# Mutating a nanobody against a GYD domain-containing protein

## The starting design

The target was a GYD domain-containing protein from the unclassified candidate division Zixibacteria, and the binder was a nanobody of 118 residues. Residues are numbered sequentially along each chain, not by an antibody numbering scheme.

Target sequence: MPKFVVMAKGTMEIKKNIKELKQKFIDLSNLFKAKEARVINAYAVMGYYDYLFITEASNLETAFELSAMIGAMGSFECETWPIMPLEELYDLI

Starting nanobody: QVQLVESGGGLVQPGGSLRLSCAASGFTSSLPAMNWYRQVPGQGLEWVTSILKSGSAAYADSVKGRFTVSRDNPKSTVSLQMNSLKPEDTGVYYCMAVESVYSGIQHWGQGTQVTVSS

Modelled complex:
Amino acid sequence: MPKFVVMAKGTMEIKKNIKELKQKFIDLSNLFKAKEARVINAYAVMGYYDYLFITEASNLETAFELSAMIGAMGSFECETWPIMPLEELYDLI
Amino acid sequence: QVQLVESGGGLVQPGGSLRLSCAASGFTSSLPAMNWYRQVPGQGLEWVTSILKSGSAAYADSVKGRFTVSRDNPKSTVSLQMNSLKPEDTGVYYCMAVESVYSGIQHWGQGTQVTVSS
């Protein structure tokens, strides 16, 4: 299944209500599940972004829709990048 | 000045149906992606469903197959058809839109009460 990294920055609204963060991650996980996708791993990051999610989605169109829906939910701004394990890249080159 | 107004809530028996409506005004262009959330007594706000301008929708697992979200872009309305209602669906239902994905400023309606009890 294609993998995507979602680099997320919390919006000002979630920063004002940080105690709701756990529920927002549950909502995010449910959103991915609703599109037959999943969040594989989640990390807090130290830098410009606040969170990093390793995800799977069936195709590029689904990944675009998920990115739009994450933004529309109001808790995160995100960039989504396609990723591949290096072992798989080696099989192509 | 963006305004969202929910309607259609009420008291219904388990297994019953309700149709909620969200009327939007004050957007300068077509209605953006829209969300439904619910406040269950004693818990925080729970995401229920989202619908993109294209009509593509996603549903929380607890409502999938029972709830259907739809939008009427010319009328600036979003609707939530709720079938096979359960006592667990009891709560205040809110529609919400994000003003800007960069700011994350949320516009919320005042909510409509849904009560499912025998």

All structures and binding effects described here are computed estimates that only experiments could confirm.

The nanobody lay against a largely helical surface, using both its framework and its three complementarity-determining regions (CDRs). At the centre, its Asn35 and Tyr37 formed hydrogen bonds to the backbone of target Ala72 and Met73, respectively. Framework Trp47 covered target Asp27, Asn30, Leu31 and Met73, while framework Asp61 formed a salt bridge with target Lys33.

In CDR2, Leu52 rested against target Glu65, Ala68 and Met69, and Ser56 hydrogen-bonded to target Lys35 and Glu65. CDR3 ran across target Gly71 to Met73 and reached Glu13 and Glu77. Each candidate below was made from the best design up to that point, called the parent, and compared with it.

## A58N, Y59M, S103P and G104S

The first candidate altered CDR2 and CDR3 together. Binder Ala58 had nestled against target Lys35 and Met69, while Tyr59 only grazed target Asn30 and Ala34. Binder Ser103 and Gly104 lay loosely near target Thr11 and its surroundings.

The combination was predicted to weaken binding greatly, and the starting design was retained. No reliable bound arrangement emerged. Asparagine may have crowded the space that alanine occupied, or proline may have distorted CDR3, but the mutations could not be judged separately.

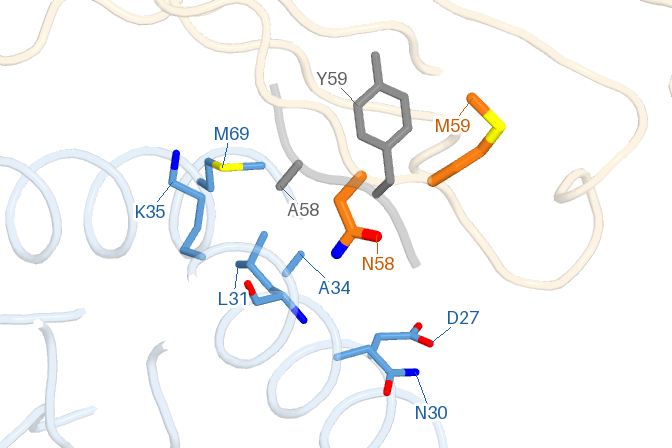
A58N and Y59M are shown near target Asn30, Ala34, Lys35 and Met69, with old side chains in gray, new ones in orange and target residues in blue. Only one of the repeated predictions is pictured each time, with dashes for its possible hydrogen bonds; the text counts only contacts that most of the models share.

## Q106N

Binder Gln106, in CDR3, lay against target Glu13. Asparagine kept its amide group but shortened the side chain by one carbon.

This mutation was predicted to strengthen binding, and the candidate became the parent. Asn106 stayed against target Glu13 and now hydrogen-bonded both to it and to the backbone of target Gly74. Binder Trp108 also gained a hydrogen bond to Glu13, and the backbone of binder Ala57 gained one to target Lys35, although Ala58 lost contact with that lysine. The shorter side chain probably placed the amide at a better distance from its partners.

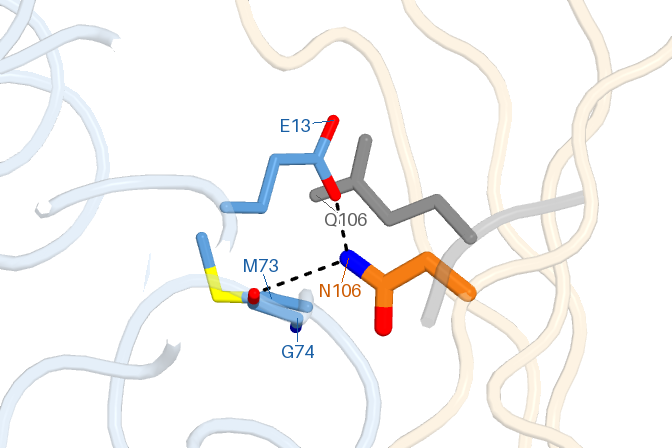
Q106N is shown with target Glu13, Met73 and Gly74.

## N106T

The next candidate replaced binder Asn106, which linked target Glu13 and Gly74, with threonine.

Weaker binding was predicted, so asparagine stayed. Thr106 only brushed the two target residues, and binder Trp108 lost its hydrogen bond to Glu13. Binder Leu52 also drew away from target Glu65, while Ala33 and Val101 gained contact with target Ala72. Threonine is polar, but its short, branched side chain apparently could not span the gap as the amide had.

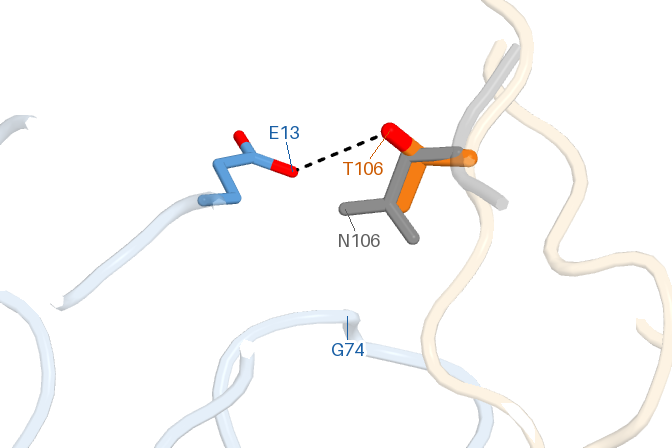
N106T is shown with target Glu13 and Gly74.

## Y59N and V98T

Binder Tyr59 had only glancing contact with target Asn30 and Ala34, whereas Val98, in CDR3, sat against target Ala72.

Together the mutations were predicted to strengthen binding, and both were carried forward. Asn59 remained peripheral. Thr98 kept the contact with target Ala72 and added a hydrogen bond to its backbone, though binder Ala57 lost its hydrogen bond and Asn106 lay less closely against target Glu13. Threonine offers a hydroxyl group in nearly the shape of valine, a plausible advantage beside exposed backbone, but neither mutation was tested alone.

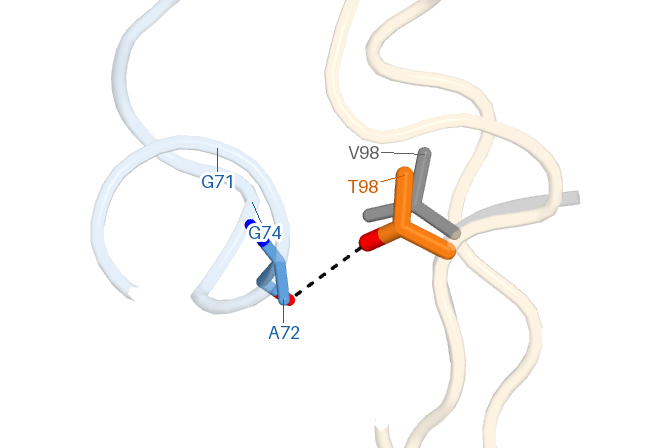
V98T is shown with target Gly71, Ala72 and Gly74.

## Y102F and N106D

In this parent, binder Tyr102 merely skimmed target Glu77, and Asn106 hydrogen-bonded to target Glu13 and Gly74.

The pair was predicted to weaken binding sharply and was discarded. The complex could not be modelled with confidence. Aspartate resembles asparagine in shape, but it cannot normally donate a hydrogen bond and would bring a negative charge close to target Glu13. That is a likely explanation, although removing the tyrosine hydroxyl may have contributed.

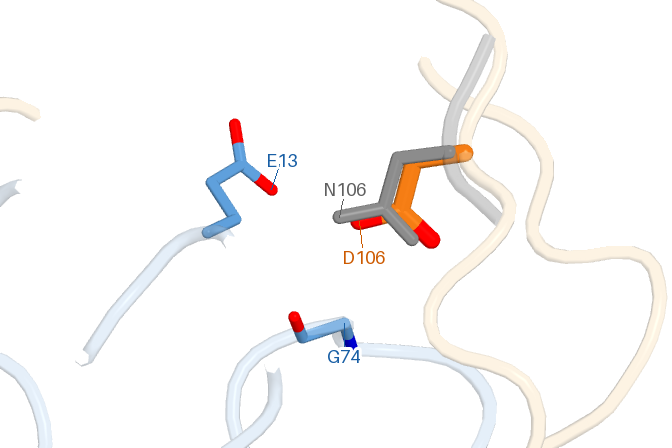
N106D, laid onto the parent's pose, is shown with target Glu13 and Gly74.

## S50Y, L52V, M96Y and T98H

These mutations lay across the middle of the interface. Binder Ser50 was loosely adjacent to target Met69 and Met73, and Leu52 met target Glu65, Ala68 and Met69. Binder Met96 rested on target Met73, and Thr98 on target Ala72.

A large weakening of binding was predicted, leaving the parent in place. The candidate had no dependable docked position. Three new aromatic rings may have overfilled the centre, while valine could have shortened the reach of position 52.

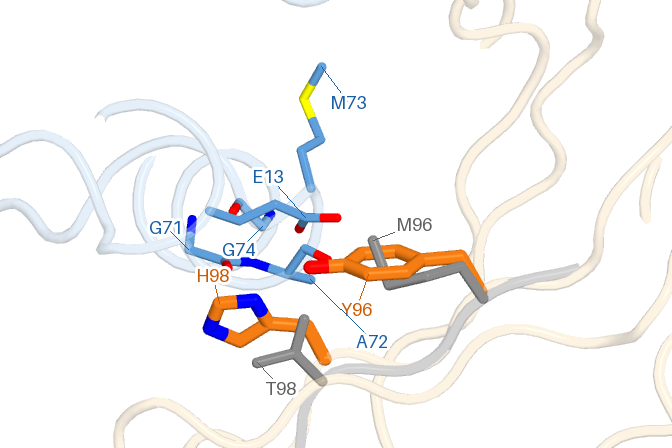
T98H and M96Y, laid onto the parent's pose, are shown with target Glu13 and Gly71 through Gly74.

## N59Y, T98V, Y102R and N106Y

This candidate reversed the earlier mutations at peripheral Asn59 and at Thr98, which hydrogen-bonded to target Ala72. It also replaced binder Tyr102, near target Glu77, and Asn106, the partner of target Glu13 and Gly74.

The set was predicted to weaken binding substantially and was not kept. Arg102 formed a salt bridge with target Glu77, Tyr106 lay against target Thr11, Glu13 and Gly74, and binder Ala57 regained its hydrogen bond. However, the hydrogen bonds from positions 98 and 106 disappeared, as did the contacts of binder Leu52 with target Glu65 and binder Met96 with target Met73. The new salt bridge apparently could not offset these losses.

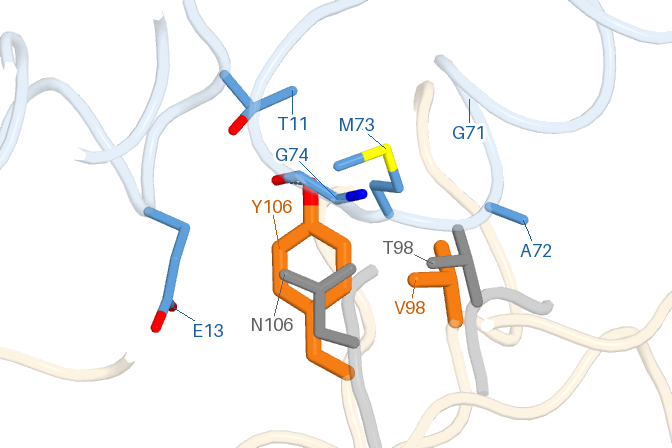
N106Y and T98V are shown with target Thr11, Glu13 and Gly71 through Gly74.

## N35L

Binder Asn35, in CDR1, hydrogen-bonded to the backbone of target Ala72. Leucine offered a nonpolar side chain of similar size.

The swap was predicted to weaken binding, and Asn35 was retained. Leu35 touched target Ala72 and Met73 but could not supply the hydrogen bond, and binder Asn106 lost its bond to target Gly74. Even among hydrophobic side chains, the target's backbone seemed to need a polar partner.

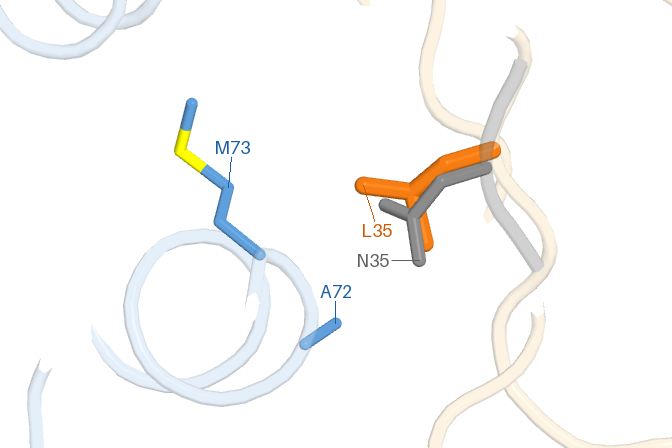
N35L is shown with target Ala72 and Met73.

## A33V and S56A

Binder Ala33, in CDR1, scarcely reached target Ala72. Binder Ser56 hydrogen-bonded to target Lys35 and Glu65.

Predicted binding was much weaker, so neither mutation advanced. Val33 made closer contact with target Ala72, but binder Thr98 lost its hydrogen bond there, and Ala56 only grazed target Glu65 and Met69. A serine hydroxyl can both donate and accept hydrogen bonds, which suits a site between opposite charges. Its removal may have been costly, though crowding by valine was also possible.

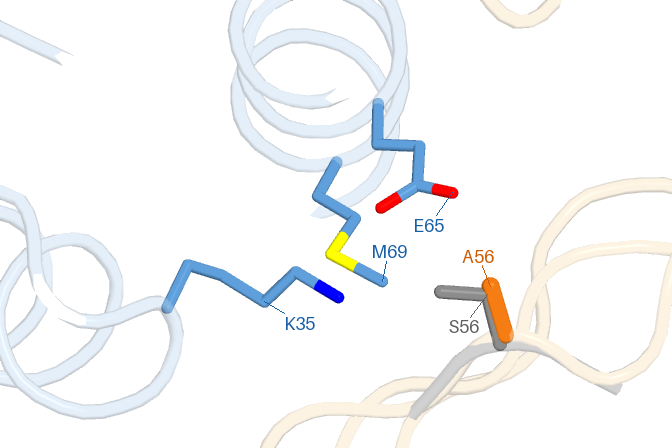
S56A is shown with target Lys35, Glu65 and Met69.

## S50V

Binder Ser50, in CDR2, made only slight contact with target Met69 and Met73.

Valine was predicted to strengthen binding, giving a new parent. Val50 fitted against target Met69, and the backbone of binder Asp61 gained a hydrogen bond to target Asn30. A compact hydrophobic side chain probably filled the space beside the methionines better than serine did.

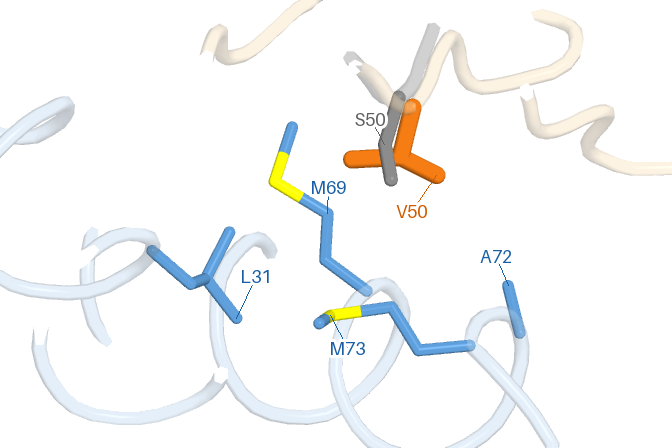
S50V is shown with target Leu31, Met69, Ala72 and Met73.

## K53I and A57Q

Both positions were in CDR2. Binder Lys53 had no lasting contact with the target, and Ala57 lay at the fringe of target Lys35 and Met69.

The mutations left predicted binding essentially unchanged and were not adopted. Ile53 remained out of contact, and Gln57 engaged the target no more than alanine had. Both side chains probably pointed away from the interface.

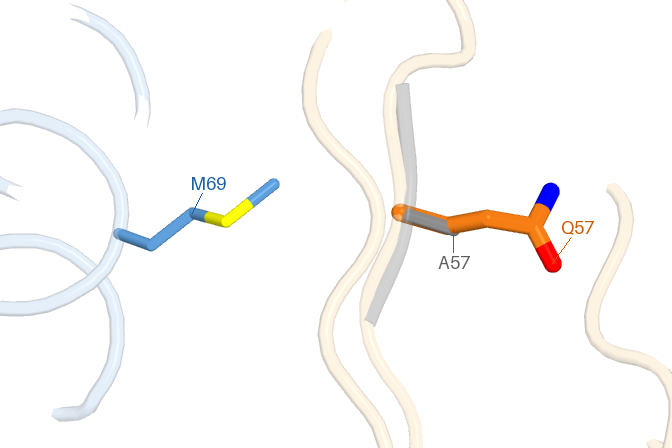
A57Q is shown with target Met69.

## S30G

Binder Ser30, in CDR1, had no persistent partner on the target.

Glycine made no appreciable difference to predicted binding, and the parent stood. Gly30 was likewise out of contact. Binder Val101 gained contact with target Ala68 while Thr98 lost its hydrogen bond, suggesting that this bond was not indispensable.

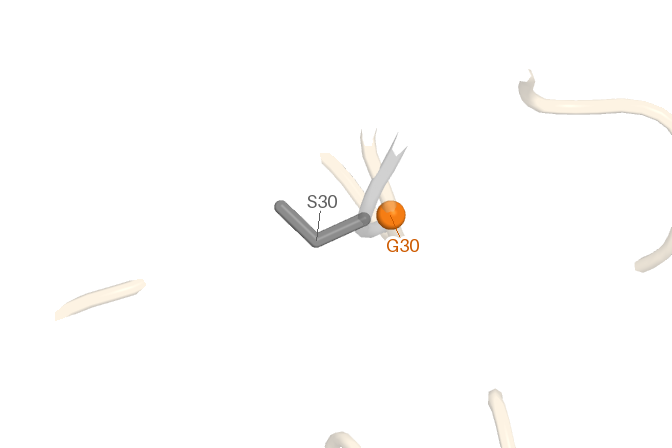
S30G is shown with no target residue close enough to be drawn.

## S56D, N59H, S103G and G104F

Here binder Ser56 hydrogen-bonded to target Glu65, and Asn59 skirted target Asn30 and Ala34. Binder Ser103 and Gly104 hovered near target Glu77.

This candidate was predicted to weaken binding markedly and was set aside. His59 and Gly103 remained marginal, and Phe104 lay against target Glu77. Asp56, however, put a negative charge beside target Glu65, and binder Asp61 lost its backbone bond to target Asn30. Repulsion in place of a hydrogen bond was a plausible cause, although S56D was not isolated.

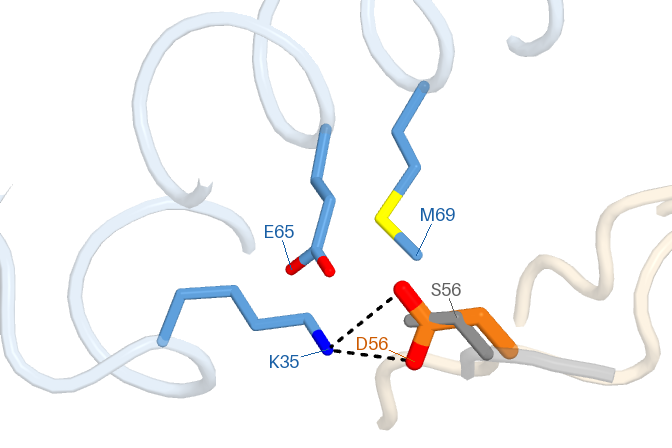
S56D is shown with target Lys35, Glu65 and Met69.

## S29G

Binder Ser29, also in CDR1, stood clear of the target.

Binding was predicted to stay about the same, so the parent was kept. Gly29 made no contact either, consistent with this part of the loop lying outside the interface.

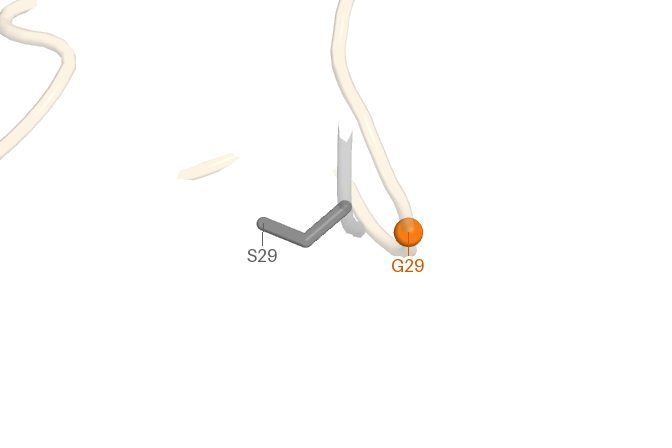
S29G is shown with no target residue near enough to appear.

## S29G, S30G, S100G and G104T

None of the three binder serines touched the target consistently, and Gly104 only approached target Glu77.

The combination was predicted to strengthen binding, and all four mutations entered the parent. The new glycines stayed out of contact. Thr104 settled against target Thr11 and Glu77, with both side-chain and backbone hydrogen bonding to Glu77. Since S29G and S30G had each been neutral, G104T was the likeliest contributor, though S100G might have helped CDR3 adjust.

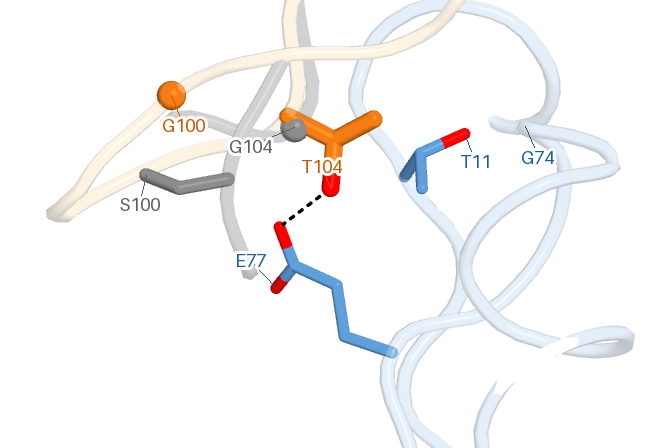
G104T and S100G are shown with target Thr11, Gly74 and Glu77.

## L52F

Binder Leu52 lay along a helix, against target Glu65, Ala68 and Met69. Phenylalanine offered a larger, flatter hydrophobic group.

The mutation was predicted to weaken binding greatly, and leucine remained. Phe52 touched target Ala68, Met69 and Ala72 but no longer Glu65. Binder Ala57 regained its bond to target Lys35, yet Met96 lost contact with target Met73 and Asp61 lost its bond to target Asn30. The rigid ring probably shifted the nanobody enough to loosen distant contacts.

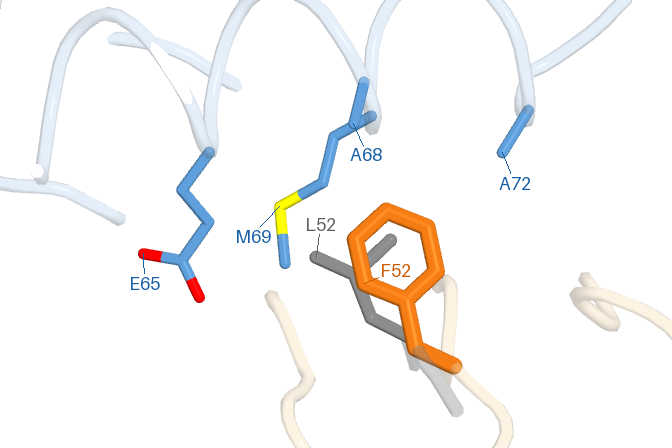
L52F is shown with target Glu65, Ala68, Met69 and Ala72.

## The final design

The best design carried S29G, S30G, S50V, Y59N, V98T, S100G, G104T and Q106N. It was predicted to bind much more strongly than the starting nanobody, with a confidently modelled interface.

Final nanobody: QVQLVESGGGLVQPGGSLRLSCAASGFTGGLPAMNWYRQVPGQGLEWVTVILKSGSAANADSVKGRFTVSRDNPKSTVSLQMNSLKPEDTGVYYCMATEGVYSTINHWGQGTQVTVSS

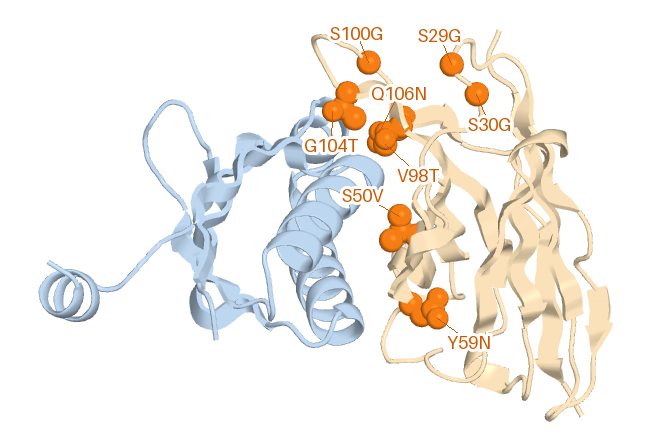
The final complex is shown with the target in pale blue, the binder in pale orange and the side chains that differ from the start as orange spheres.

## What this target wants from a binder

The predictions favored a closely fitted hydrophobic centre around target Met69, Ala72 and Met73. Valine suited binder position 50 and leucine suited position 52, supported by Trp47, Ala58 and Met96. Thr98 also rested there, although its hydrogen bond did not persist in the final model.

Exposed target backbone called for hydrogen-bonding partners: binder Asn35 for Ala72, Tyr37 for Met73 and Asn106 for Gly74. The target's glutamates were best served by neutral polar groups, with binder Asn106 and Trp108 at Glu13, Ser56 at Glu65 and Thr104 at Glu77. Binder Asp61 complemented target Lys33, while positions 29, 30, 53 and 57 appeared tolerant of the substitutions tried.

The predictions argued against phenylalanine at binder position 52, leucine at 35 and threonine at 106. Less certainly, because these came in combinations, they also disfavored aspartate at 56 or 106, loss of the Ser56 hydroxyl, and additional aromatic bulk in the centre.